# Tuning a minibinder against a Burkholderiales SCP domain

Let's begin with the surface that the binder covered: an exposed strand edge, flanked by aromatic side chains, with a patch of charged residues to one side. It belonged to our target, an SCP domain-containing protein from Burkholderiales.

The target sequence: MQINAARSVARTCGSAAMAATALLTWNDRLFSAAARHSRDTATRNYFSHIGLDGRNPAQRVAHEGCAWSWVGENIAAGQTAVSTVMGSWLASPGHCANTMRPEFREVGVSWVQQPGRTYGRYWTMALGRPQ

The starting minibinder, 73 residues long: DEISFYLNPTGTKKEFKKFAKKVEKELKKLKKSSKKYKELKKFYETLVLPILNGEEELPKDEDSYFYISIKLD

Every structure and outcome here came from a model's prediction, and none from an experiment.

In the starting complex, the binder's second strand, S64 to K71, paired with the target's backbone at S69, V71, E73 and I75. The binder's second helix lay across target W70 and the charged patch of R101, E103 and R129, while its first strand reached target H49, I50 and W68. Each mutant was built on, and compared with, the best design so far, which I'll call the baseline.

## E39R

When E39R was introduced, the predicted complex was weaker. Binder E39, in the second helix, had formed a salt bridge with target R129, hydrogen-bonded to W70 and rested against E103. The mutant could not be placed reliably, so its contacts were unknown, but a positive charge facing that target arginine plausibly turned attraction into repulsion.

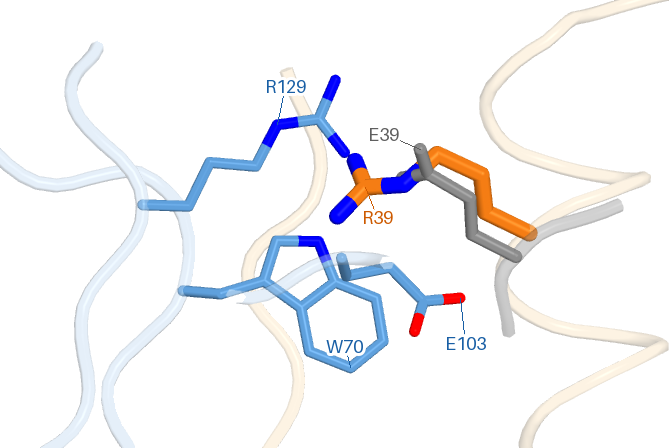
E39R laid onto the earlier design's pose, with the old side chain in gray, the new one in orange and target W70, E103 and R129 in blue. Only one of the repeated predictions is pictured each time, with dashes for its possible hydrogen bonds; the description keeps to bonds found in a majority of the models.

## K71L

K71L was evaluated for its effect on binding, and the computed call was strongly unfavorable. At the end of the pairing strand, binder K71 had lain against target W68 and S69, sharing a backbone hydrogen bond with the latter. Leucine could in principle make that bond too, but no trustworthy arrangement emerged, and the cause remained open.

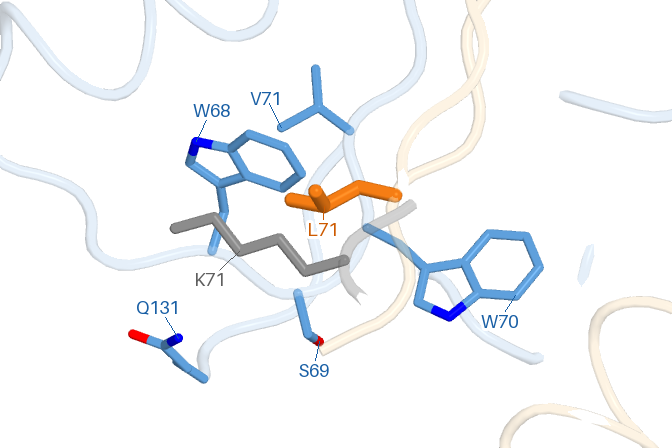
K71L laid onto the earlier design's pose, near target W68, S69 and W70.

## Y6R

Our model estimated that Y6R greatly diminished binding. Binder Y6, on the first strand, had set its ring against target H49 and I50. With arginine, the model settled on no convincing complex. My reading is that a flexible, charged side chain was a poor cover for this largely nonpolar spot.

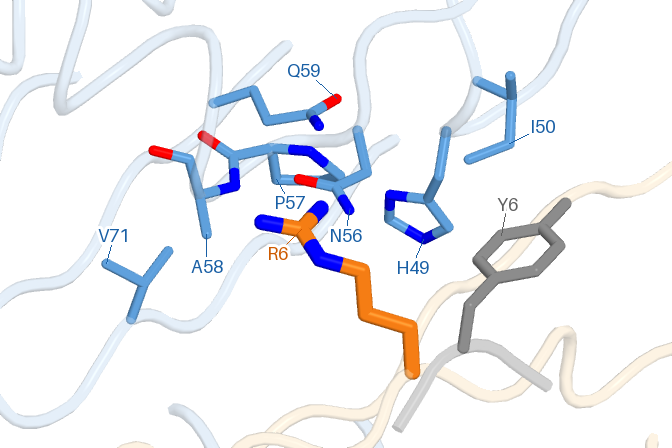
Y6R superimposed on the earlier design's pose, near target H49, I50, N56 and P57.

## K42R

The K42R mutant's affinity was estimated to be higher than the baseline's. Lysine at this position in the second helix had only grazed target R101. Arginine lay against target P102 and formed a salt bridge with E103, probably helped by its longer reach and broad charged tip. This mutant became the baseline.

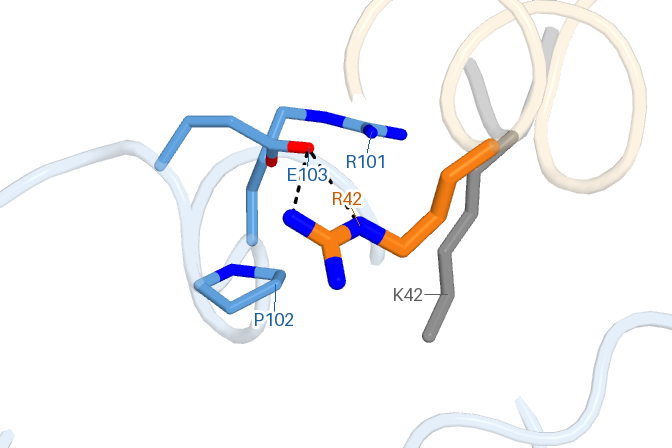
K42R beside target R101, P102 and E103.

## E56S

With E56S in place, the binder was predicted to outbind the baseline. This loop residue kept its hydrogen bond to the backbone of target S15 and its contact with P93, while giving up G14. Elsewhere, binder R42 came near the like-charged target R101. Neither change explained a gain, though serine may have held the same bond with less flexibility to lose. E56S was carried forward.

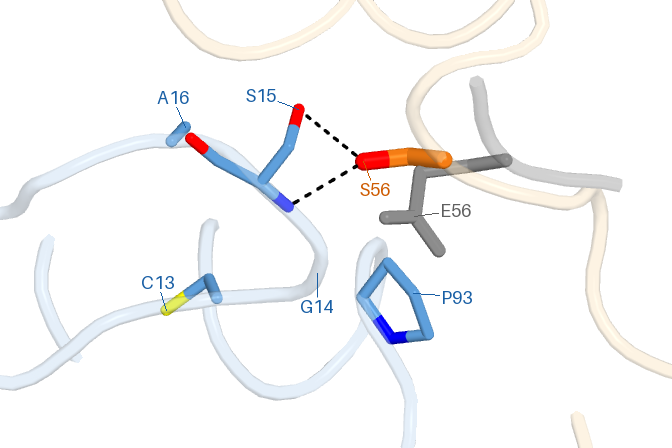
E56S next to target G14, S15 and P93.

## S69A

S69A was worth a look, because it improved predicted binding. On the pairing strand, serine and alanine both touched target W68 and bonded to the backbone of V71. Farther along, binder S64 regained a hydrogen bond to the backbone of target I75. A methyl group perhaps suited these nonpolar neighbours better than a hydroxyl did, and S69A joined the baseline.

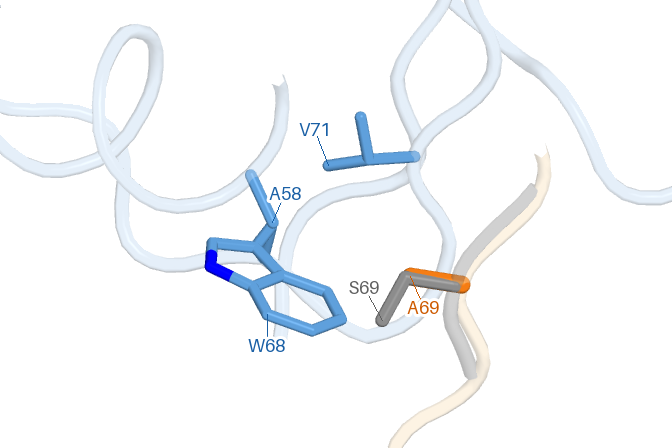
Binder S69A among target A58, W68 and V71.

## L47V + Y65S

When L47V + Y65S was introduced, the modelled complex was far weaker. Binder position 47, in the second helix, only skimmed the target with either side chain. At binder position 65, serine kept the backbone bonds and added a hydrogen bond to target H49, but lost tyrosine's contact with F47. Neighbouring binder S64 also lost its bonds to target I75 and H95. The missing ring was a reasonable suspect, although the two mutations were not separated.

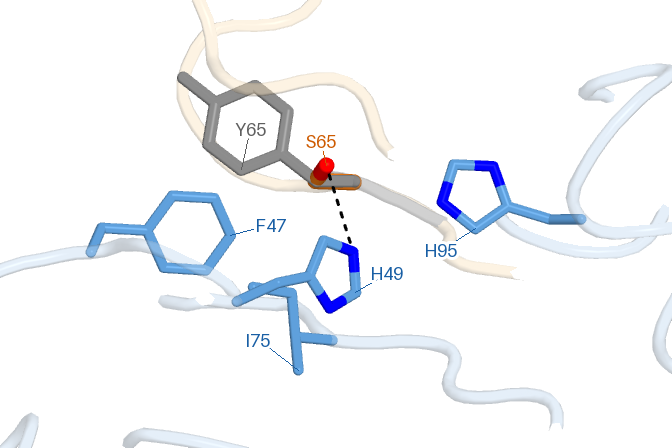
Y65S with target F47, H49, I75 and H95.

## E39H

E39H was evaluated next, and the predicted effect on binding was neutral. Histidine stayed against target E103 but gave up the salt bridge with R129. So that bridge was apparently dispensable, at least with histidine standing in. The baseline kept its glutamate.

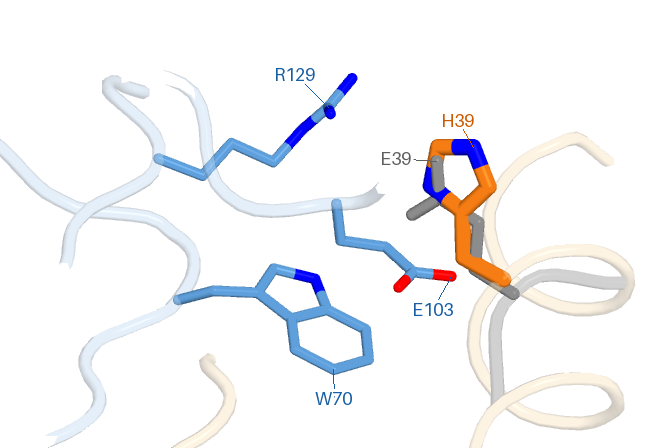
E39H beside target W70, E103 and R129.

## L7I + E62D

Our model estimated that L7I + E62D boosted binding. Both positions lay in binder loops, and residue 7 merely brushed target H49 before and after. Binder E62 had made only glancing contact with target F47 and Y119, whereas the shorter aspartate hydrogen-bonded to Y119 through both backbone and side chain. Binder F66, meanwhile, lost a backbone bond to target H95. The new bonds offered a possible explanation, but neither mutation was tested alone. Both were carried forward.

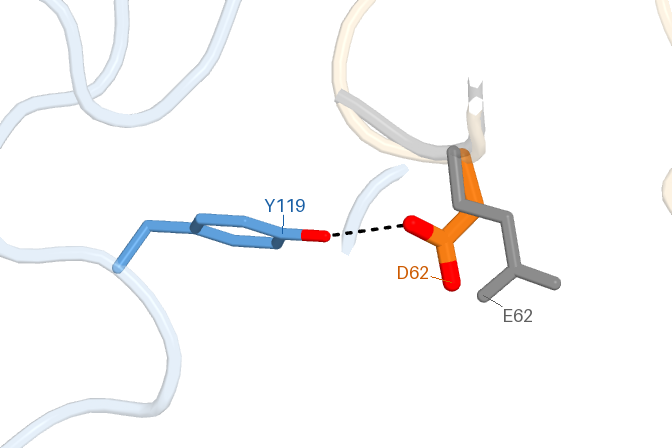
E62D next to target Y119.

## A69L

The A69L mutant's affinity was estimated to be much lower than the baseline's. Leucine kept alanine's contacts and even reached target A58. But notice what happened elsewhere: binder Y6 came away from target H49 and I50, and binder S56 from target P93. With alanine preferred over both serine and leucine, I'd infer a small, nonpolar space, where extra bulk shifted the rest of the binder.

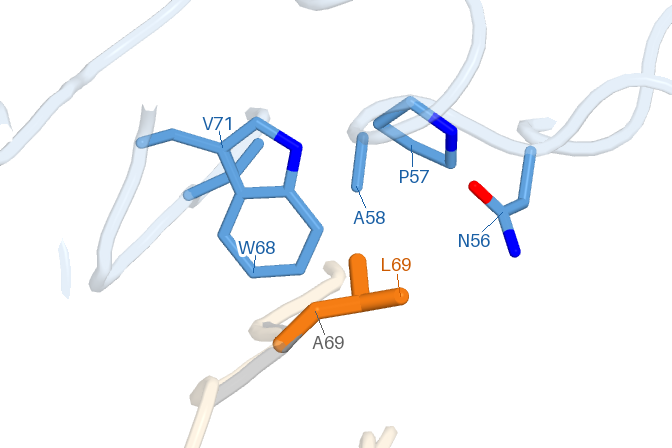
A69L among target A58, W68 and V71.

## R42Y + L47F

With R42Y + L47F in place, the binder was predicted to fall far short of the baseline. Tyrosine still met target P102 but lost the salt bridge with E103, while phenylalanine pressed on target G94, which leucine had hardly reached. Binder D62 also lost its side-chain bond to target Y119, and binder Y67 its contact with target A58. This mutant alone could not tell us which mutation was responsible.

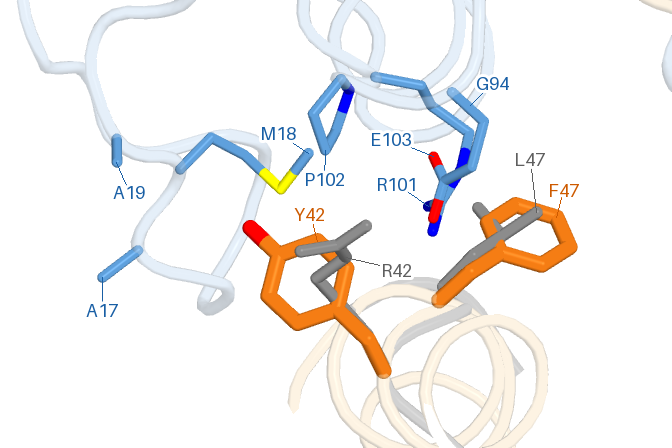
R42Y + L47F near target G94, R101, P102 and E103.

## Y67F + A69S

Y67F + A69S deserved a look, because it severely impaired predicted binding. Binder Y67, midway along the pairing strand, had nestled among target H49, N56, P57, A58, V71 and E73. Phenylalanine, lacking the hydroxyl, lost the packing against V71 and E73 and the backbone bond to H49. Serine at binder position 69 kept alanine's contacts but undid an earlier gain, so we could not blame the hydroxyl alone.

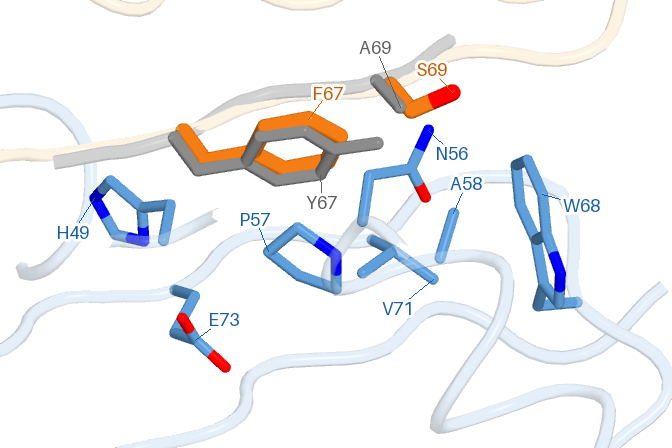
Y67F + A69S with target H49, N56, W68, V71 and E73.

## Y67W

When Y67W was introduced, the computed complex was much weaker. Tryptophan preserved the strand pairing but, like phenylalanine, lost the packing against target V71 and E73 and the backbone bond to H49. Other binder residues lost interactions with target I50, P93 and Y119. It seemed that being aromatic was not enough, and that this site suited tyrosine's particular shape and polar tip.

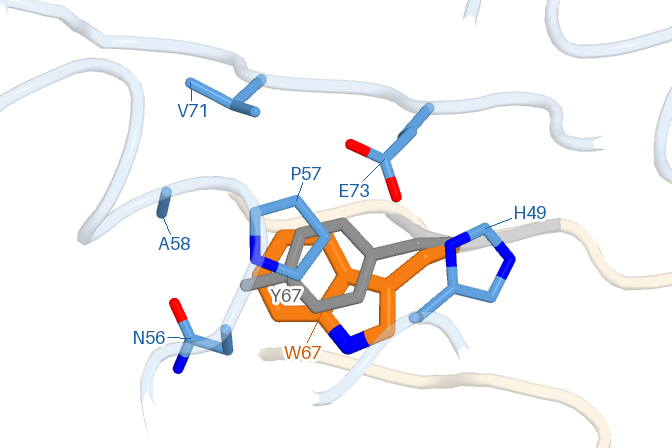
Y67W among target H49, N56, P57, A58, V71 and E73.

## E39N

E39N was assessed for its effect on binding, and the prediction was unfavorable. Asparagine stayed against target E103 and lost the salt bridge with R129. Recall that histidine had done the same with no evident cost, so these contacts did not explain the difference.

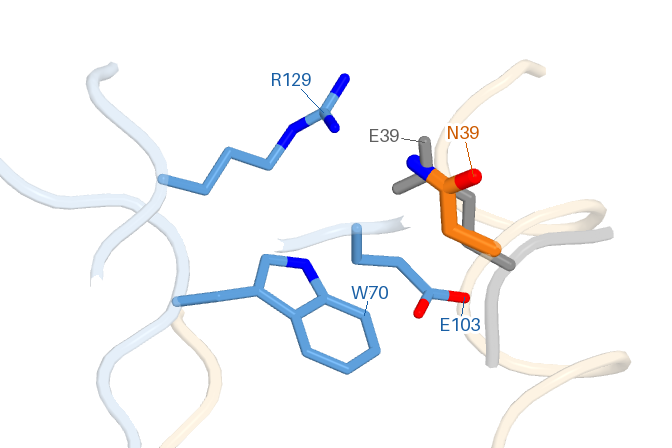
E39N beside target W70, E103 and R129.

## Y65V + Y67D

Our model estimated that Y65V + Y67D sharply diminished binding. Between them, the two binder tyrosines had covered a stretch of target that included F47, H49, P57 and I75. Without them, no dependable complex was found. Stripping both rings from the strand, while adding a negative charge where target E73 had been a neighbour, may have been too much, but each mutation's share was unknown.

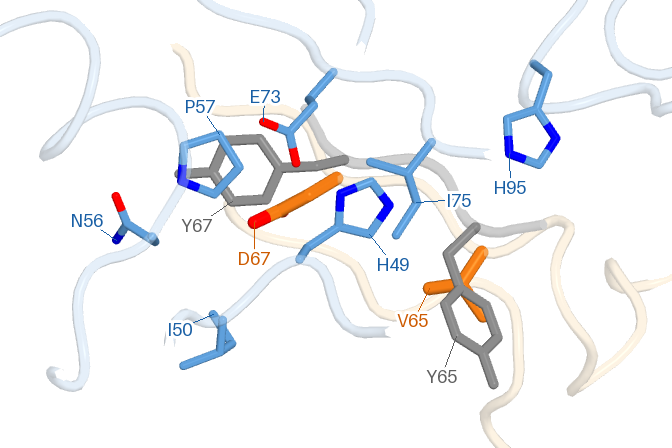
Y65V + Y67D with target H49, P57, E73, I75 and H95.

## L47F

The L47F mutant's affinity was estimated to be far below the baseline's. Leucine had sat lightly over target P93, G94 and A97, and phenylalanine made firmer contact with the last two. Yet binder D62 and D63 loosened their hold on target Y119, and binder Y67 left target A58. The ring may have acted as a wedge. L47F was thus damaging enough to account for the earlier result with R42Y, whose own effect remained unknown.

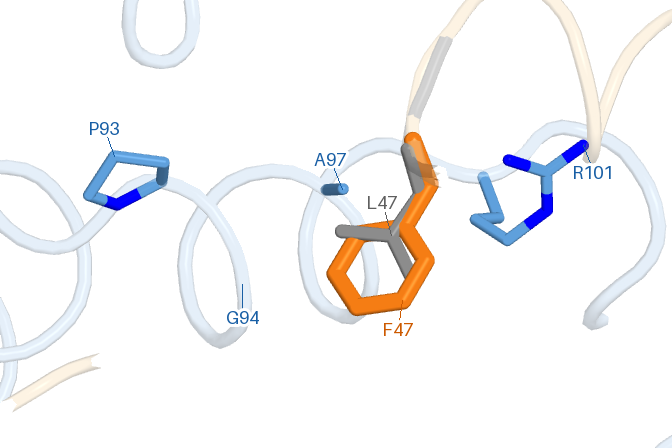
L47F over target P93, G94, A97 and R101.

## D63G

With D63G in place, the binder was expected to underperform the baseline. Glycine kept the backbone bond to target A77 but lost aspartate's contact with Y119. On either side, binder D62 lost its side-chain bond to target Y119, and binder S64 its bonds to target W89 and H95. Glycine's flexibility probably slackened the loop leading into the pairing strand.

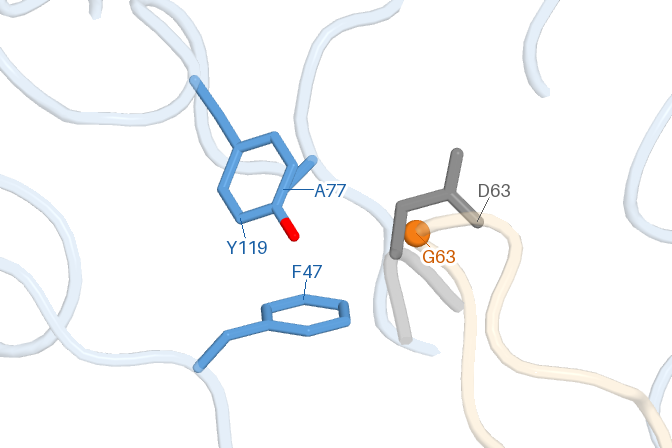
D63G near target F47, A77 and Y119.

## I7N + F43E

I7N + F43E merited a look, because it greatly impaired modelled binding. Asparagine at binder position 7 made no lasting contact where isoleucine had brushed target H49. Binder F43, in the second helix, had leaned on target W70 and R101. Glutamate still touched W70 and formed a salt bridge with R101, but sat near the target's negatively charged E103. Binder T46 also lost its contacts with target M18 and R101. A charge may have been a poor trade for the ring, though the mutations were not tested apart.

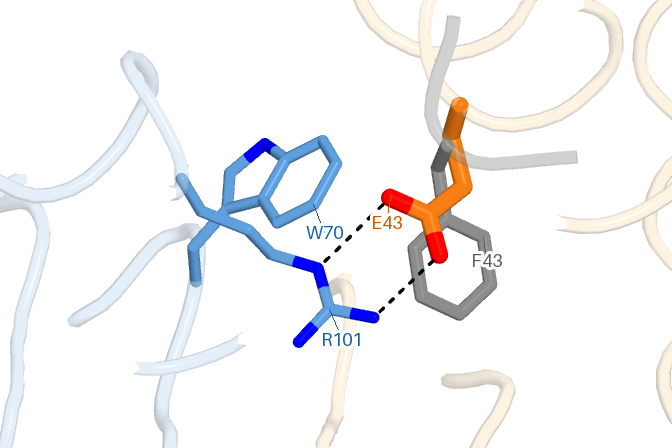
F43E beside target W70 and R101.

## The resulting design: L7I + K42R + E56S + E62D + S69A

The best design was the baseline reached with L7I + E62D, which already carried K42R, E56S and S69A. It was predicted to bind far better than the starting design, and its interface was modelled with confidence.

Its sequence: DEISFYINPTGTKKEFKKFAKKVEKELKKLKKSSKKYKELKRFYETLVLPILNGESELPKDDDSYFYIAIKLD

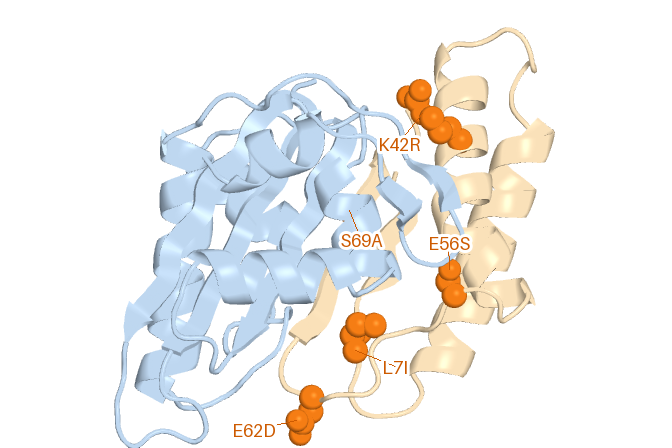
The whole final complex, with the target in pale blue, the binder in pale orange and the side chains that differ from the start as orange spheres.

So what did this target want from a binder? The predictions favored a strand, binder residues 64 to 71, paired with the target's exposed edge and carrying tyrosines at 65 and 67, a small nonpolar alanine at 69, and lysine rather than leucine at 71. Alongside it, they favored binder Y6 covering target H49 and I50.

On the binder's helix, they favored arginine at 42 for reaching target E103, glutamate or histidine at 39, and leucine at 47. In the loops, they favored serine at 56 and aspartate at 63. Support for binder I7, F43, D62 and Y65 came only from paired mutations, and so was less direct.

The things to avoid in the binder, by these predictions, were arginine at 6 or 39, asparagine at 39, glycine at 63, and extra bulk at 47, 67 or 69. More than once, a larger side chain gained a contact locally while the interface gave way somewhere else.